The target was D-arabitol-phosphate dehydrogenase, a bacterial enzyme of sugar alcohol metabolism.

Target sequence: MKAIVRTSLEAGSMSVQELPIPSIAEDEVLIRIEAVGVCGTDAHIYGGHVATKVPVVVGHELSGVVENIGNKVTGVKVGDRVVSRLNVEVCGVCRACLTGNPQMCEHRTCPGHIVDGAFADYMKIDAKQLIKIEDSISFEEAAMVEPMACVAHALVERTKVEPEDIVVLFGPGPIGLLALQMAKINGASKVVVVGTNSDENLRLPLAKKLGADYILNSQKDNVEDFISGLTNGQGADLCIECSGAAPAINTGIRSLRRQGRMCVIGLPGRKEIGIEWLTAAQKSLELVFSYSSSPLSWNMCLSMLGRKAIDVKSLISHTASLEDFKTIFDETAKGNVIKAIIKP

The site consisted mostly of surface loops, and the starting design was a 93-residue minibinder that reached them with its N-terminal loop and its first, fourth and fifth helices.

Starting binder sequence: SYYYDDPIFRLRAREAGLEEYNEEELERYLNDPELLNEFVKRLKERFKKVNEKYKLDDDTILAVIYSGLQHEMSDPEKAQEVMRKVAAVFRAQ

The predicted pose of the binder on its target:
Amino acid sequence: MKAIVRTSLEAGSMSVQELPIPSIAEDEVLIRIEAVGVCGTDAHIYGGHVATKVPVVVGHELSGVVENIGNKVTGVKVGDRVVSRLNVEVCGVCRACLTGNPQMCEHRTCPGHIVDGAFADYMKIDAKQLIKIEDSISFEEAAMVEPMACVAHALVERTKVEPEDIVVLFGPGPIGLLALQMAKINGASKVVVVGTNSDENLRLPLAKKLGADYILNSQKDNVEDFISGLTNGQGADLCIECSGAAPAINTGIRSLRRQGRMCVIGLPGRKEIGIEWLTAAQKSLELVFSYSSSPLSWNMCLSMLGRKAIDVKSLISHTASLEDFKTIFDETAKGNVIKAIIKP
Amino acid sequence: SYYYDDPIFRLRAREAGLEEYNEEELERYLNDPELLNEFVKRLKERFKKVNEKYKLDDDTILAVIYSGLQHEMSDPEKAQEVMRKVAAVFRAQ
């Protein structure tokens, strides 16, 4: 089979290689990959900024068809169209596991970091991670379920969007564009999407098409003044932070009303960033961080896709083969791609 | 979705005592080969004990060390440079 393999921890140390098709254990499934999404993490791994096992097949945002099953597998069969959750191994006994949040287990392993991932013709995984998808959902749409689940975990389980909320959203990347749509689904009255100069050509126009009431460029517009005008001086009810940038976080803190909320989804490129902690404290804000996805959030996302409640196809700006991955990873890291799908 | 580490790498780095080092100590390894060599020897001894349970190969050990450096250092470029030097000495010993 063909696969994208990371061969060292150095930058640019990925290549397409011929590998044996994985053998499967009695409780495992072999998936023939039909679509796999490119995540910002994959681009950072290629840039040498993220630790993984080497050698490893990368990628984790997959959809495909069950090619083979182990002899103890129940609940799925050969020919089933599936997505896969990412909890390859968890301890099952910690607080995170016992509360339905196995993604927070310290023993968690995921495809594409320590075990072979989805940028290949085939991938194996424990059958319990698989979810069958409806015939009406394309493989390209299904590959978006992983990033959708991260947003659903954030906006439904971690920080609820309330009816009539006025929302300011920073970072119109794939996460931000999914968060925009889920905020509107959950009853937000207005969503103001904020990007930068790099977002003007593709991402901000798409945010408007997907239901943003307003689009702003923080390098050209005064975001805080705009929110003040929109809210009669009170401030926004909710900030959804998808950029990880300190200026955006601080503008969000200043733009929130007293007792407002911030849902933090974006990850900074640095361990430490300067934020206006005193302003947040004096406003009595809720700052809630969300990381990865719960098992329950995947079922929510498949329901939304099945009902046609969310448009993920419009986020797919690029489709490529395994062989073209280097250009797509480079362009993803530069922010020139909204979402790329690799079709093996 | 955007992920910077696998939780298991951080757990193994903690078990090997990588959180015992501060950023200032780690940055000195950029310019002091003797301190770097001693650091790598100490890490190898600690991973020998970790491997009584887990039998990690050298490539997995190096990935765990890199995850630990990224956690302890605020500058990702310096963490990567320290890691490059550590990997070279680790393989040479």
């Amino acid at each position: 089979m063909k696969a994208i393999v990371r061969t060292s921890l150095e930058a640019g140390s990925m290549s397409v290689q011929e590998l044996p098709i994985p053998s499967i254990a009695e409780d495992e499934v072999l998936i023939r990959i039909e679509a796999v999404g490119v995540c910002g993490t994959d681009a950072h791994i290629y840039g040498g900024h993220v630790a993984t096992k080497v050698p490893v097949v990368v990628g984790h945002e997959l959809s495909g068809v069950v090619e083979n099953i182990g002899n103890k597998v129940t609940g799925v069969k050969v020919g089933d169209r599936v997505v896969s959750r990412l909890n390859v191994e968890v301890c099952g006994v910690c607080r995170a596991c016992l509360t339905g949040n196995p993604q927070m287990c310290e023993h968690r392993t995921c495809p594409g970091h320590i075990v072979d991932g989805a940028f290949a013709d085939y991938m194996k995984i424990d059958a319990k991670q698989l979810i069958k998808i409806e015939d009406s959902i394309s493989f390209e749409e299904a590959a978006m379920v992983e990033p959708m689940a991260c947003v659903a975990h954030a906006l439904v389980e971690r920080t609820k969007v309330e009816p009539e909320d006025i929302v300011v959203l920073f970072g119109p990347g794939p996460i931000g564009l999914l968060a925009l749509q889920m905020a509107k689904i959950n009853g937000a009255s207005k969503v103001v999407v904020v990007g930068t100069n790099s977002d003007e050509n593709l991402r901000l126009p798409l945010a408007k098409k997907l239901g943003a009431d307003y689009i702003l460029n923080s390098q050209k517009d005064n975001v805080e003044d705009f929110i003040s005008g929109l809210t009669n001086g009170q401030g926004a009810d909710l900030c959804i932070e998808c950029s990880g940038a300190a200026p955006a976080i601080n503008t969000g803190i200043r733009s929130l009303r007293r007792q407002g909320r911030m849902c933090v989804i974006g990850l900074p490129g640095r361990k430490e960033i300067g934020i206006e902690w005193l302003t947040a404290a004096q406003k009595s804000l809720e700052l809630v961080f969300s990381y990865s996805s719960s098992p329950l959030s995947w079922n929510m996302c498949l329901s939304m896709l099945g009902r046609k409640a969310i448009d993920v196809k419009s986020l797919i700006s690029h489709t490529a083969s395994l062989e073209d991955f280097k250009t797509i990873f480079d362009e993803t890291a530069k922010g020139n791609v909204i979402k790329a799908i690799i079709k093996p | 979705s955007y992920y910077y580490d696998d939780p298991i790498f951080r757990l193994r780095a903690r078990e090997a005592g990588l959180e015992e080092y501060n950023e200032e100590e780690l940055e000195r390894y950029l310019n002091d080969p003797e301190l770097l060599n001693e650091f790598v020897k100490r890490l190898k001894e600690r991973f020998k004990k970790v491997n009584e349970k887990y039998k990690l190969d050298d490539d997995t050990i190096l990935a765990v060390i890199y995850s630990g450096l990224q956690h302890e250092m605020s500058d990702p470029e310096k963490a990567q440079e320290v890691m490059r030097k550590v990997a070279a000495v680790f393989r040479a010993q």

The binder's N-terminal loop and first helix lay against target Gly40, Thr41, Leu267 and the stretch from Glu106 to Ile114. Its fourth and fifth helices faced target Leu9, Glu10 and the loop from Gly48 to Val54. All structures and effects described here were computed, and none was confirmed by experiment. Each variant was made from, and compared with, the best design at that point, called the current lead. Mutations always refer to the binder.

## Variant 1: Tyr66Trp

Tyr66Trp left predicted affinity essentially unchanged. In the fourth helix, tyrosine had packed against target Leu9 and Ala51 and hydrogen-bonded to the backbone of Gly48. Tryptophan lost that bond but extended the packing to target Arg6, Gly48 and Val50. The broader ring may have made up for the missing hydroxyl. The starting design remained the current lead.

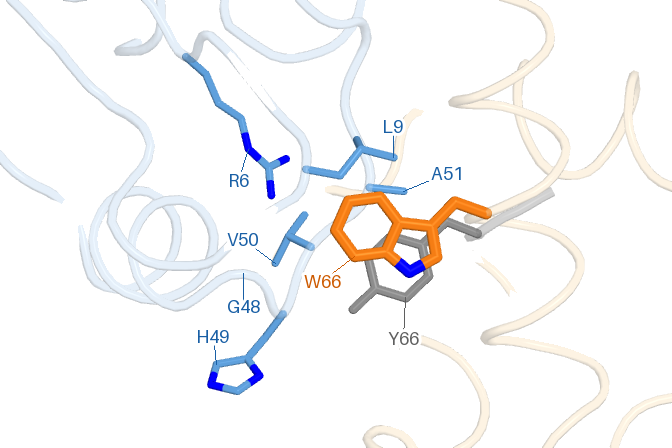
Tyr66Trp near target Arg6, Leu9 and Gly48 to Ala51, with the old side chain in gray, the new one in orange and target residues in blue. Only one of the repeated predictions is pictured each time, with dashes for its possible hydrogen bonds; the description keeps to bonds found in a majority of the models.

## Variant 2: Tyr3Phe/Leu11Lys

Tyr3Phe/Leu11Lys was predicted to bind about as well as the current lead and was not kept. In the N-terminal loop, Tyr3 had only grazed the target, whereas phenylalanine packed against target His60 and made a backbone hydrogen bond to Thr41. In the first helix, lysine gave up most of leucine's packing on target His107. A gain and a loss may have canceled.

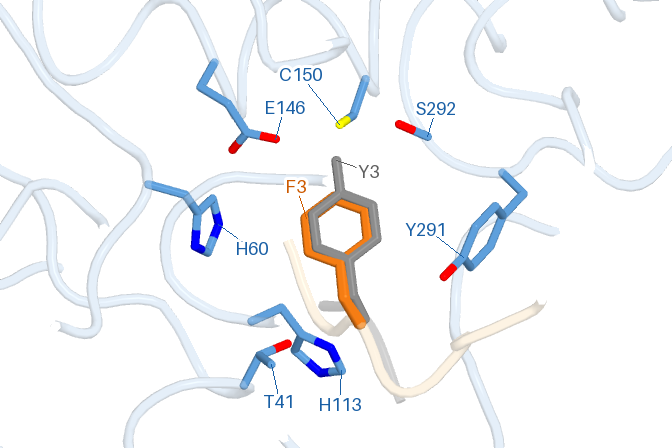
Tyr3Phe with target Thr41, His60, His113 and Tyr291 among the surrounding residues.

## Variant 3: Arg14Leu/Arg84Gly

With Arg14Leu/Arg84Gly, predicted affinity decreased, and the pair was dropped. Arg14 in the first helix had formed a salt bridge with target Glu106, and Arg84 in the fifth with target Glu10. Neither replacement kept a steady contact. Losing the charge pairing was the likely cause, although glycine also tends to weaken a helix, and the cost could not be divided between the mutations.

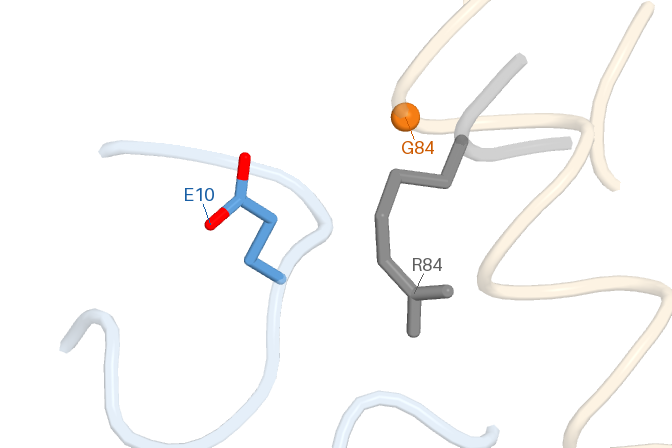
Arg84Gly opposite target Glu10.

## Variant 4: Ile8Leu

Ile8Leu had no appreciable effect on predicted binding, so isoleucine stayed. Both isomers packed from the first helix against target His107 and Thr109. Leucine also reached target Ile114, but the main-chain hydrogen bond to target Glu106 disappeared. The position appeared to accept either hydrophobic shape.

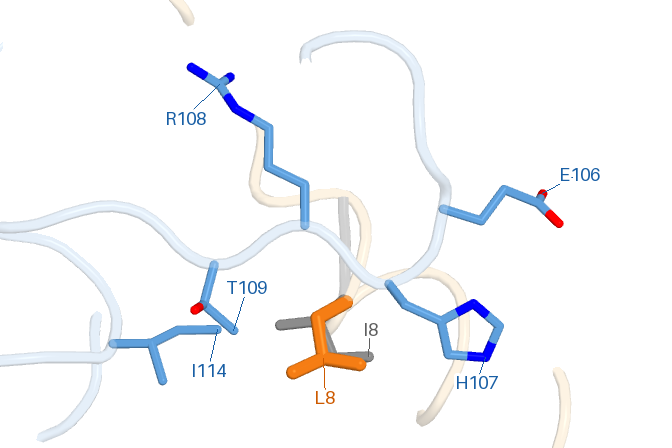
Ile8Leu beside target Glu106 to Thr109 and Ile114.

## Variant 5: Tyr2Asp/Tyr4Asp

Tyr2Asp/Tyr4Asp was predicted neither to stabilize nor to destabilize the complex, and was set aside. Asp2 lost most of the tyrosine's packing on target Gly40 and Leu267. Asp4 made a backbone hydrogen bond to target Tyr291, which Tyr4 had only brushed, and binder Tyr3 picked up contacts with target Cys110, Pro111 and His113. The loop seemed able to rearrange around the loss of these rings.

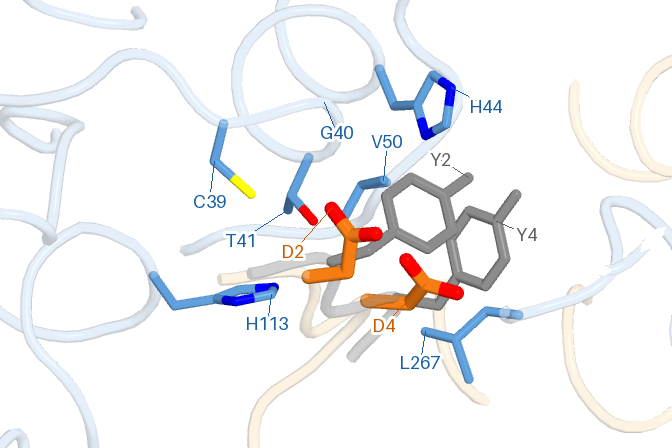
Tyr2Asp/Tyr4Asp near target Cys39 to Thr41, His44, Val50, His113 and Leu267.

## Variant 6: Leu62Phe/Ala63Tyr

Leu62Phe/Ala63Tyr was predicted to impair binding severely and was discarded. Both original residues, in the fourth helix, had lightly touched target Leu9, and Ala63 also lay near target Ala51, Thr52 and Lys53. The variant could not be placed reliably on the target, so its contacts were unknown. One or both rings may have been too bulky to let the helix approach.

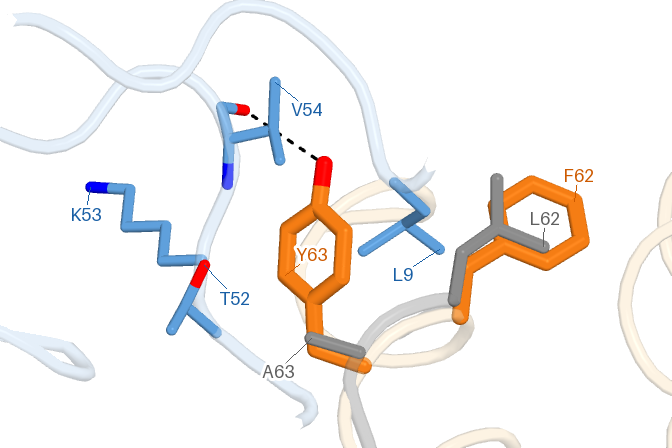
Leu62Phe/Ala63Tyr with target Leu9 and Thr52 to Val54.

## Variant 7: Tyr2Phe

After Tyr2Phe, predicted affinity held steady, and the current lead was unchanged. The ring moved from target Gly40 and Leu267 to target His49 and Gly269. Exchanging one patch for another at no apparent cost suggested that this end of the binder had no strongly preferred position.

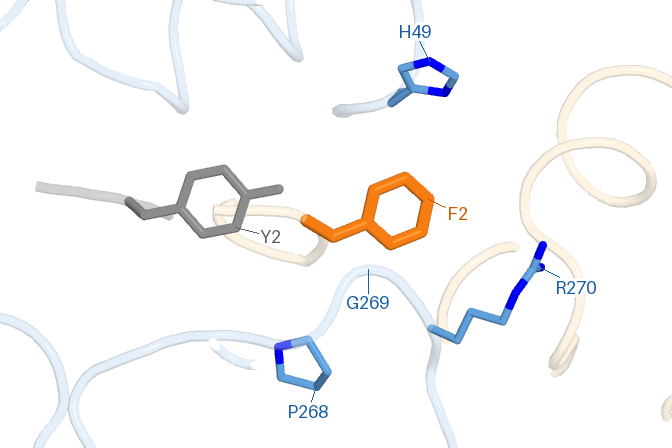
Tyr2Phe near target His49 and Pro268 to Arg270, with the old binder overlaid on the new pose.

## Variant 8: Leu62Ala/Ser67Glu

Leu62Ala/Ser67Glu was predicted to destabilize the complex and was not carried forward. Before and after mutation, these fourth-helix positions made only marginal contact, 62 with target Leu9 and 67 with target Ala51, so their own contacts did not explain the result. Elsewhere, binder Arg84 lost its salt bridge to target Glu10, and binder Phe9 left target Ala51. A shift in helix packing was one possible cause.

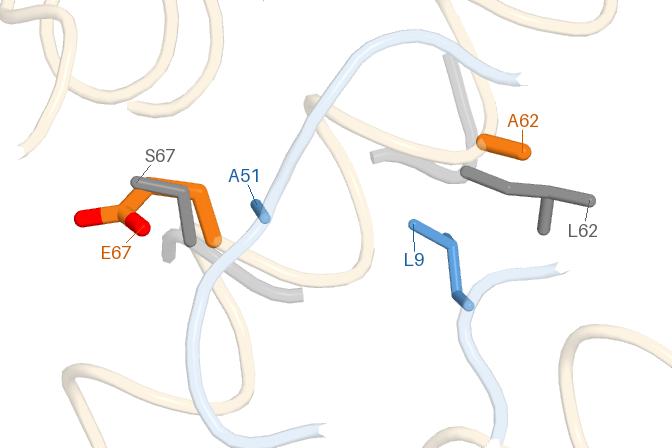
Leu62Ala/Ser67Glu facing target Leu9 and Ala51.

## Variant 9: Tyr2Trp/Tyr3Leu

Predicted binding was much the same with Tyr2Trp/Tyr3Leu, which was not adopted. Tryptophan kept the packing on target Leu267 but not on Gly40. Leu3 made a backbone hydrogen bond to target Thr41, as Phe3 had done. Such a bond requires no particular side chain, and here too it came with no net gain.

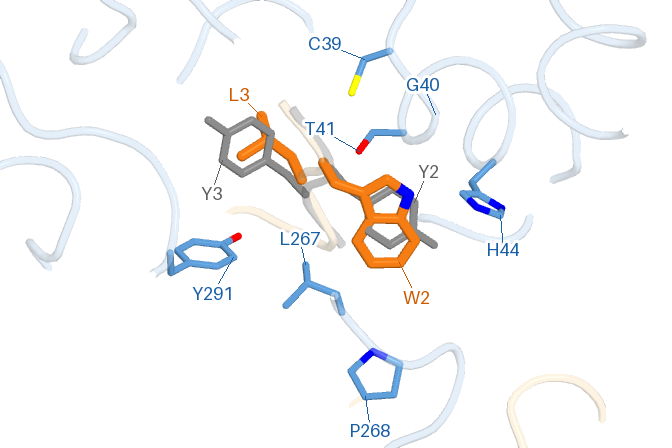
Tyr2Trp/Tyr3Leu among target Cys39 to Thr41, His44, Leu267, Pro268 and Tyr291.

## Variant 10: Tyr2Lys/Glu72Thr

Tyr2Lys/Glu72Thr made no clear difference to predicted affinity, and the starting design remained the current lead. Lys2 left target Gly40 and Leu267 to pack on His49 and hydrogen-bond to the backbone of Gly269. Position 72, in the fourth helix, stayed at the fringe of target Lys271. In this setting, position 2 had accepted acidic, basic and aromatic residues alike.

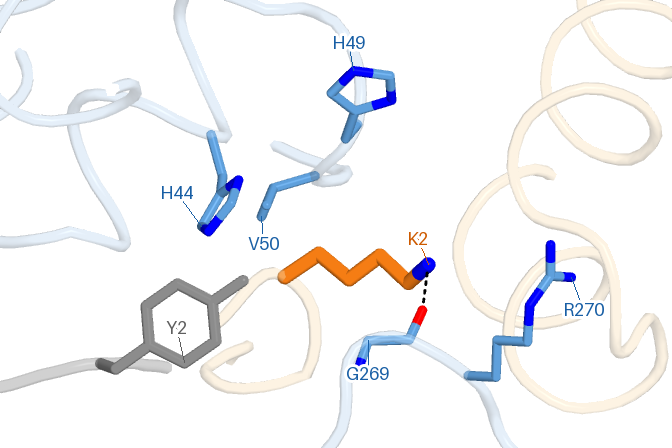
Tyr2Lys near target His44, His49, Val50, Gly269 and Arg270, with the old binder overlaid on the new pose.

## Variant 11: Asp5Gln/Thr60Asn

With Asp5Gln/Thr60Asn, predicted affinity increased, and this variant became the current lead. Asp5 in the N-terminal loop had scarcely touched target Tyr291, but glutamine hydrogen-bonded to the backbone of target Ala51. In the fourth helix, Asn60 turned a glancing contact with target Lys53 into packing and hydrogen-bonded to the backbone of Val54. Binder Ala63 also settled against target Leu9.

Side-chain amides can both donate and accept hydrogen bonds, which suits the exposed main chain of a loop. Either mutation, or both, could have supplied the gain.

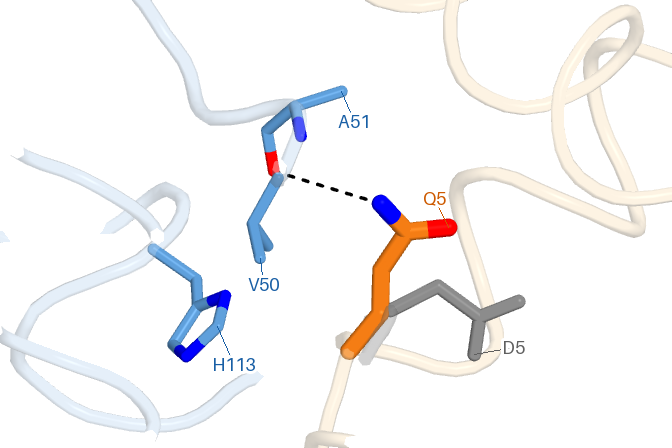
Asp5Gln beside target Val50, Ala51 and His113.

## Variant 12: Gln70Leu

Gln70Leu was predicted to improve binding and was carried into the current lead. This fourth-helix glutamine had hydrogen-bonded to the backbone of target His49, whereas leucine packed against His49 and Val50. Binder Pro76 also came to rest on target His49, and binder Tyr2 hydrogen-bonded to the backbone of target Lys271. Covering the histidine ring and the valine with a nonpolar side chain was apparently worth more than the polar bond it replaced.

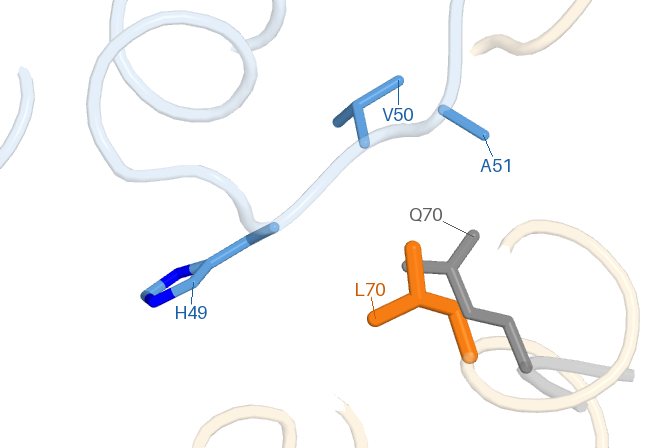
Gln70Leu against target His49, Val50 and Ala51.

## Variant 13: Ala63Val/Glu72Asp

Ala63Val/Glu72Asp caused a large decrease in predicted affinity and was rejected. Valine kept alanine's contact with target Leu9 and added Thr52 and Lys53, possibly crowding that loop. Glu72 had by now formed a salt bridge with target Lys271, which the shorter aspartate did not maintain. Binder Tyr2 also lost contacts it had acquired with target Pro268, Gly269 and Arg270.

Either mutation could have been responsible. The earlier tolerance of Thr72 did not settle the matter, because that design had no such salt bridge to lose.

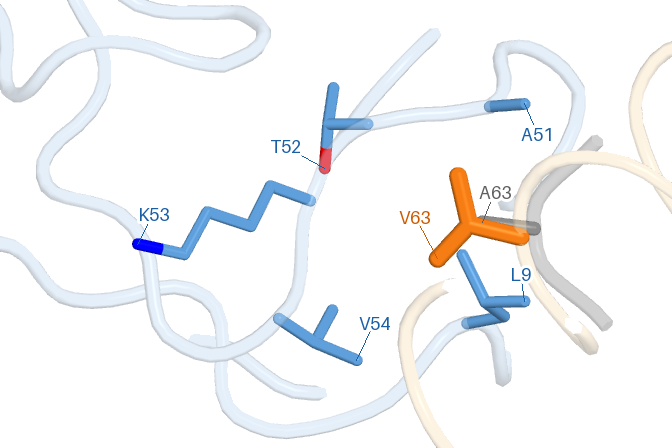
Ala63Val between target Leu9 and the stretch from Ala51 to Val54.

## Variant 14: Asp6Tyr

Asp6Tyr was predicted to impair binding, so aspartate was retained. In the current lead, this loop residue packed against target Thr109, Cys110 and His113 and hydrogen-bonded to the backbone of Cys110. Tyrosine kept only the His113 contact and turned toward target Val50, while binder Tyr2 lost its hold on target Pro268 to Arg270. The compact aspartate probably anchored the loop in a way the large ring could not.

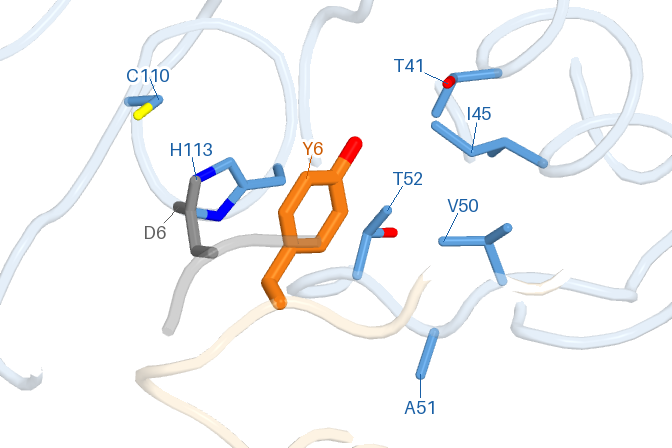
Asp6Tyr with target Val50, Cys110 and His113 among its neighbors.

## Variant 15: His71Tyr/Glu77Asp

His71Tyr/Glu77Asp was predicted to stabilize the complex and became the current lead. In the fourth helix, tyrosine packed against target Lys271, which histidine had only skimmed. In the fifth, Asp77 preserved the glutamate's hydrogen bond to target His49. Binder Leu70 also reached target Ala51, and binder Ser74 hydrogen-bonded to the backbone of target Lys271.

An aromatic ring is a good partner for lysine's long aliphatic chain, making Tyr71 a plausible contributor, but neither mutation was tested alone.

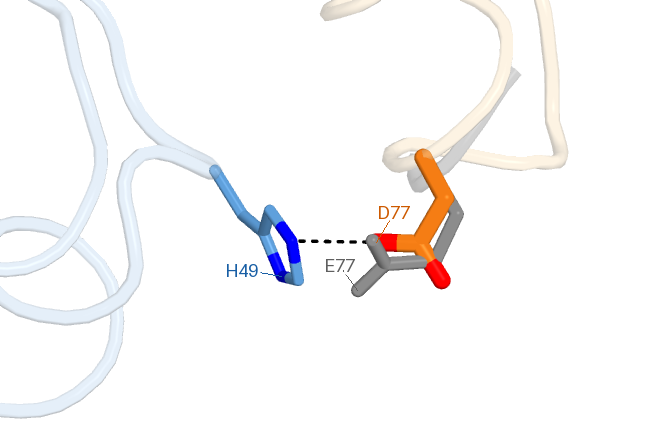
Glu77Asp next to target His49.

## Variant 16: Leu70Trp/Asp77Ser

Predicted affinity decreased sharply with Leu70Trp/Asp77Ser, and the current lead was kept. Leucine had packed across target His49, Val50 and Ala51, but tryptophan made only faint contact with His49. Serine lost the aspartate's hydrogen bond to that same histidine, and binder Tyr2 and Tyr3 shed contacts too. The indole may have been too large, the serine too short, or both.

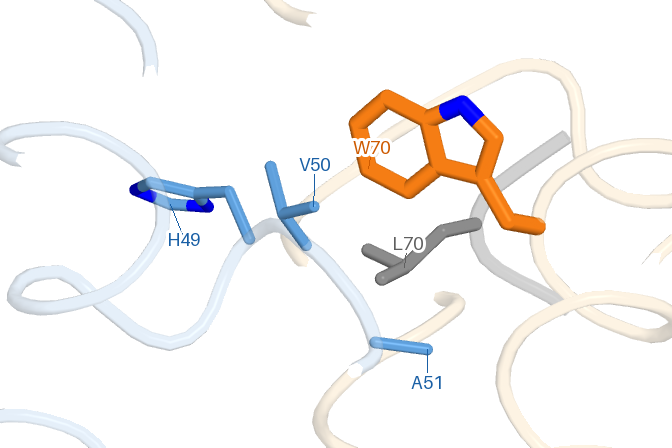
Leu70Trp beside target His49, Val50 and Ala51.

## Variant 17: Ala63Lys

Ala63Lys was predicted to destabilize the complex severely and was not retained. Alanine had packed against target Leu9, and with lysine no reliable binding arrangement emerged. This single mutation showed that a change at position 63 was enough to disrupt the modeled interface. Repulsion from target Lys53 was possible, but limited space would also account for the variants containing uncharged tyrosine and valine.

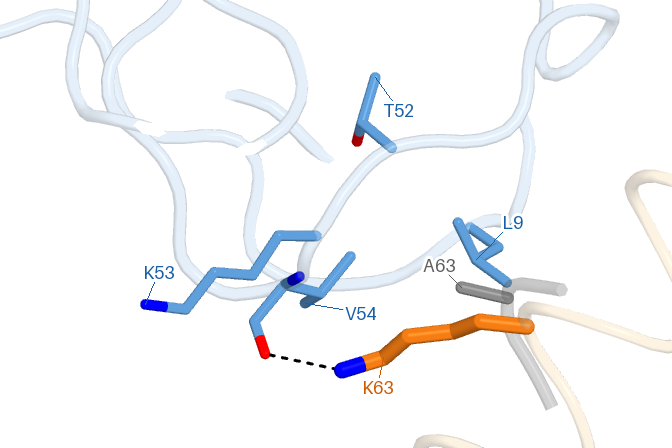
Ala63Lys with target Leu9, Thr52, Lys53 and Val54.

## The final design and the target's preferences

The best design overall was variant 15, which combined Asp5Gln/Thr60Asn, Gln70Leu and His71Tyr/Glu77Asp. Its predicted affinity was far higher than that of the starting design, and its interface was modeled with confidence.

Final binder sequence: SYYYQDPIFRLRAREAGLEEYNEEELERYLNDPELLNEFVKRLKERFKKVNEKYKLDDDNILAVIYSGLLYEMSDPDKAQEVMRKVAAVFRAQ

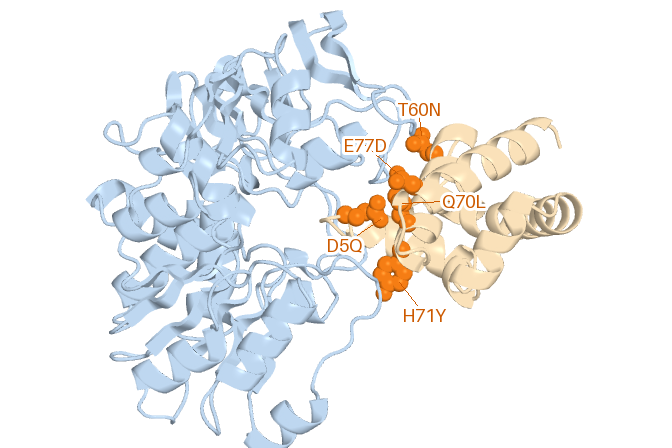
The final complex, with the target in pale blue, the binder in pale orange and side chains that differ from the start as orange spheres.

The predictions favored a close fit along the target loop from Gly48 to Val54. The clearest gain came from a medium-sized hydrophobic residue, leucine, at binder position 70, over target His49 and Val50. Around it, they favored an aromatic residue at 66 and, on evidence from paired mutations, amides at 5 and 60 and a carboxylate at 77 for target His49.

On the flanks, the favored binder had Asp6 against target Cys110, a branched hydrophobic residue at 8, and arginines at 14 and 84 opposite target Glu106 and Glu10. Its Tyr71 and Glu72 met target Lys271 with packing and opposite charge. Positions 2 to 4 were permissive in the starting design but were not retested once their tyrosines had settled against the target.

The predictions argued most strongly against enlarging binder Ala63, which faced target Leu9, since every variant that did so fared far worse. They also disfavored a bulky ring at 6, removal of both arginines, Trp70 together with Ser77, and the paired mutations that replaced Leu62.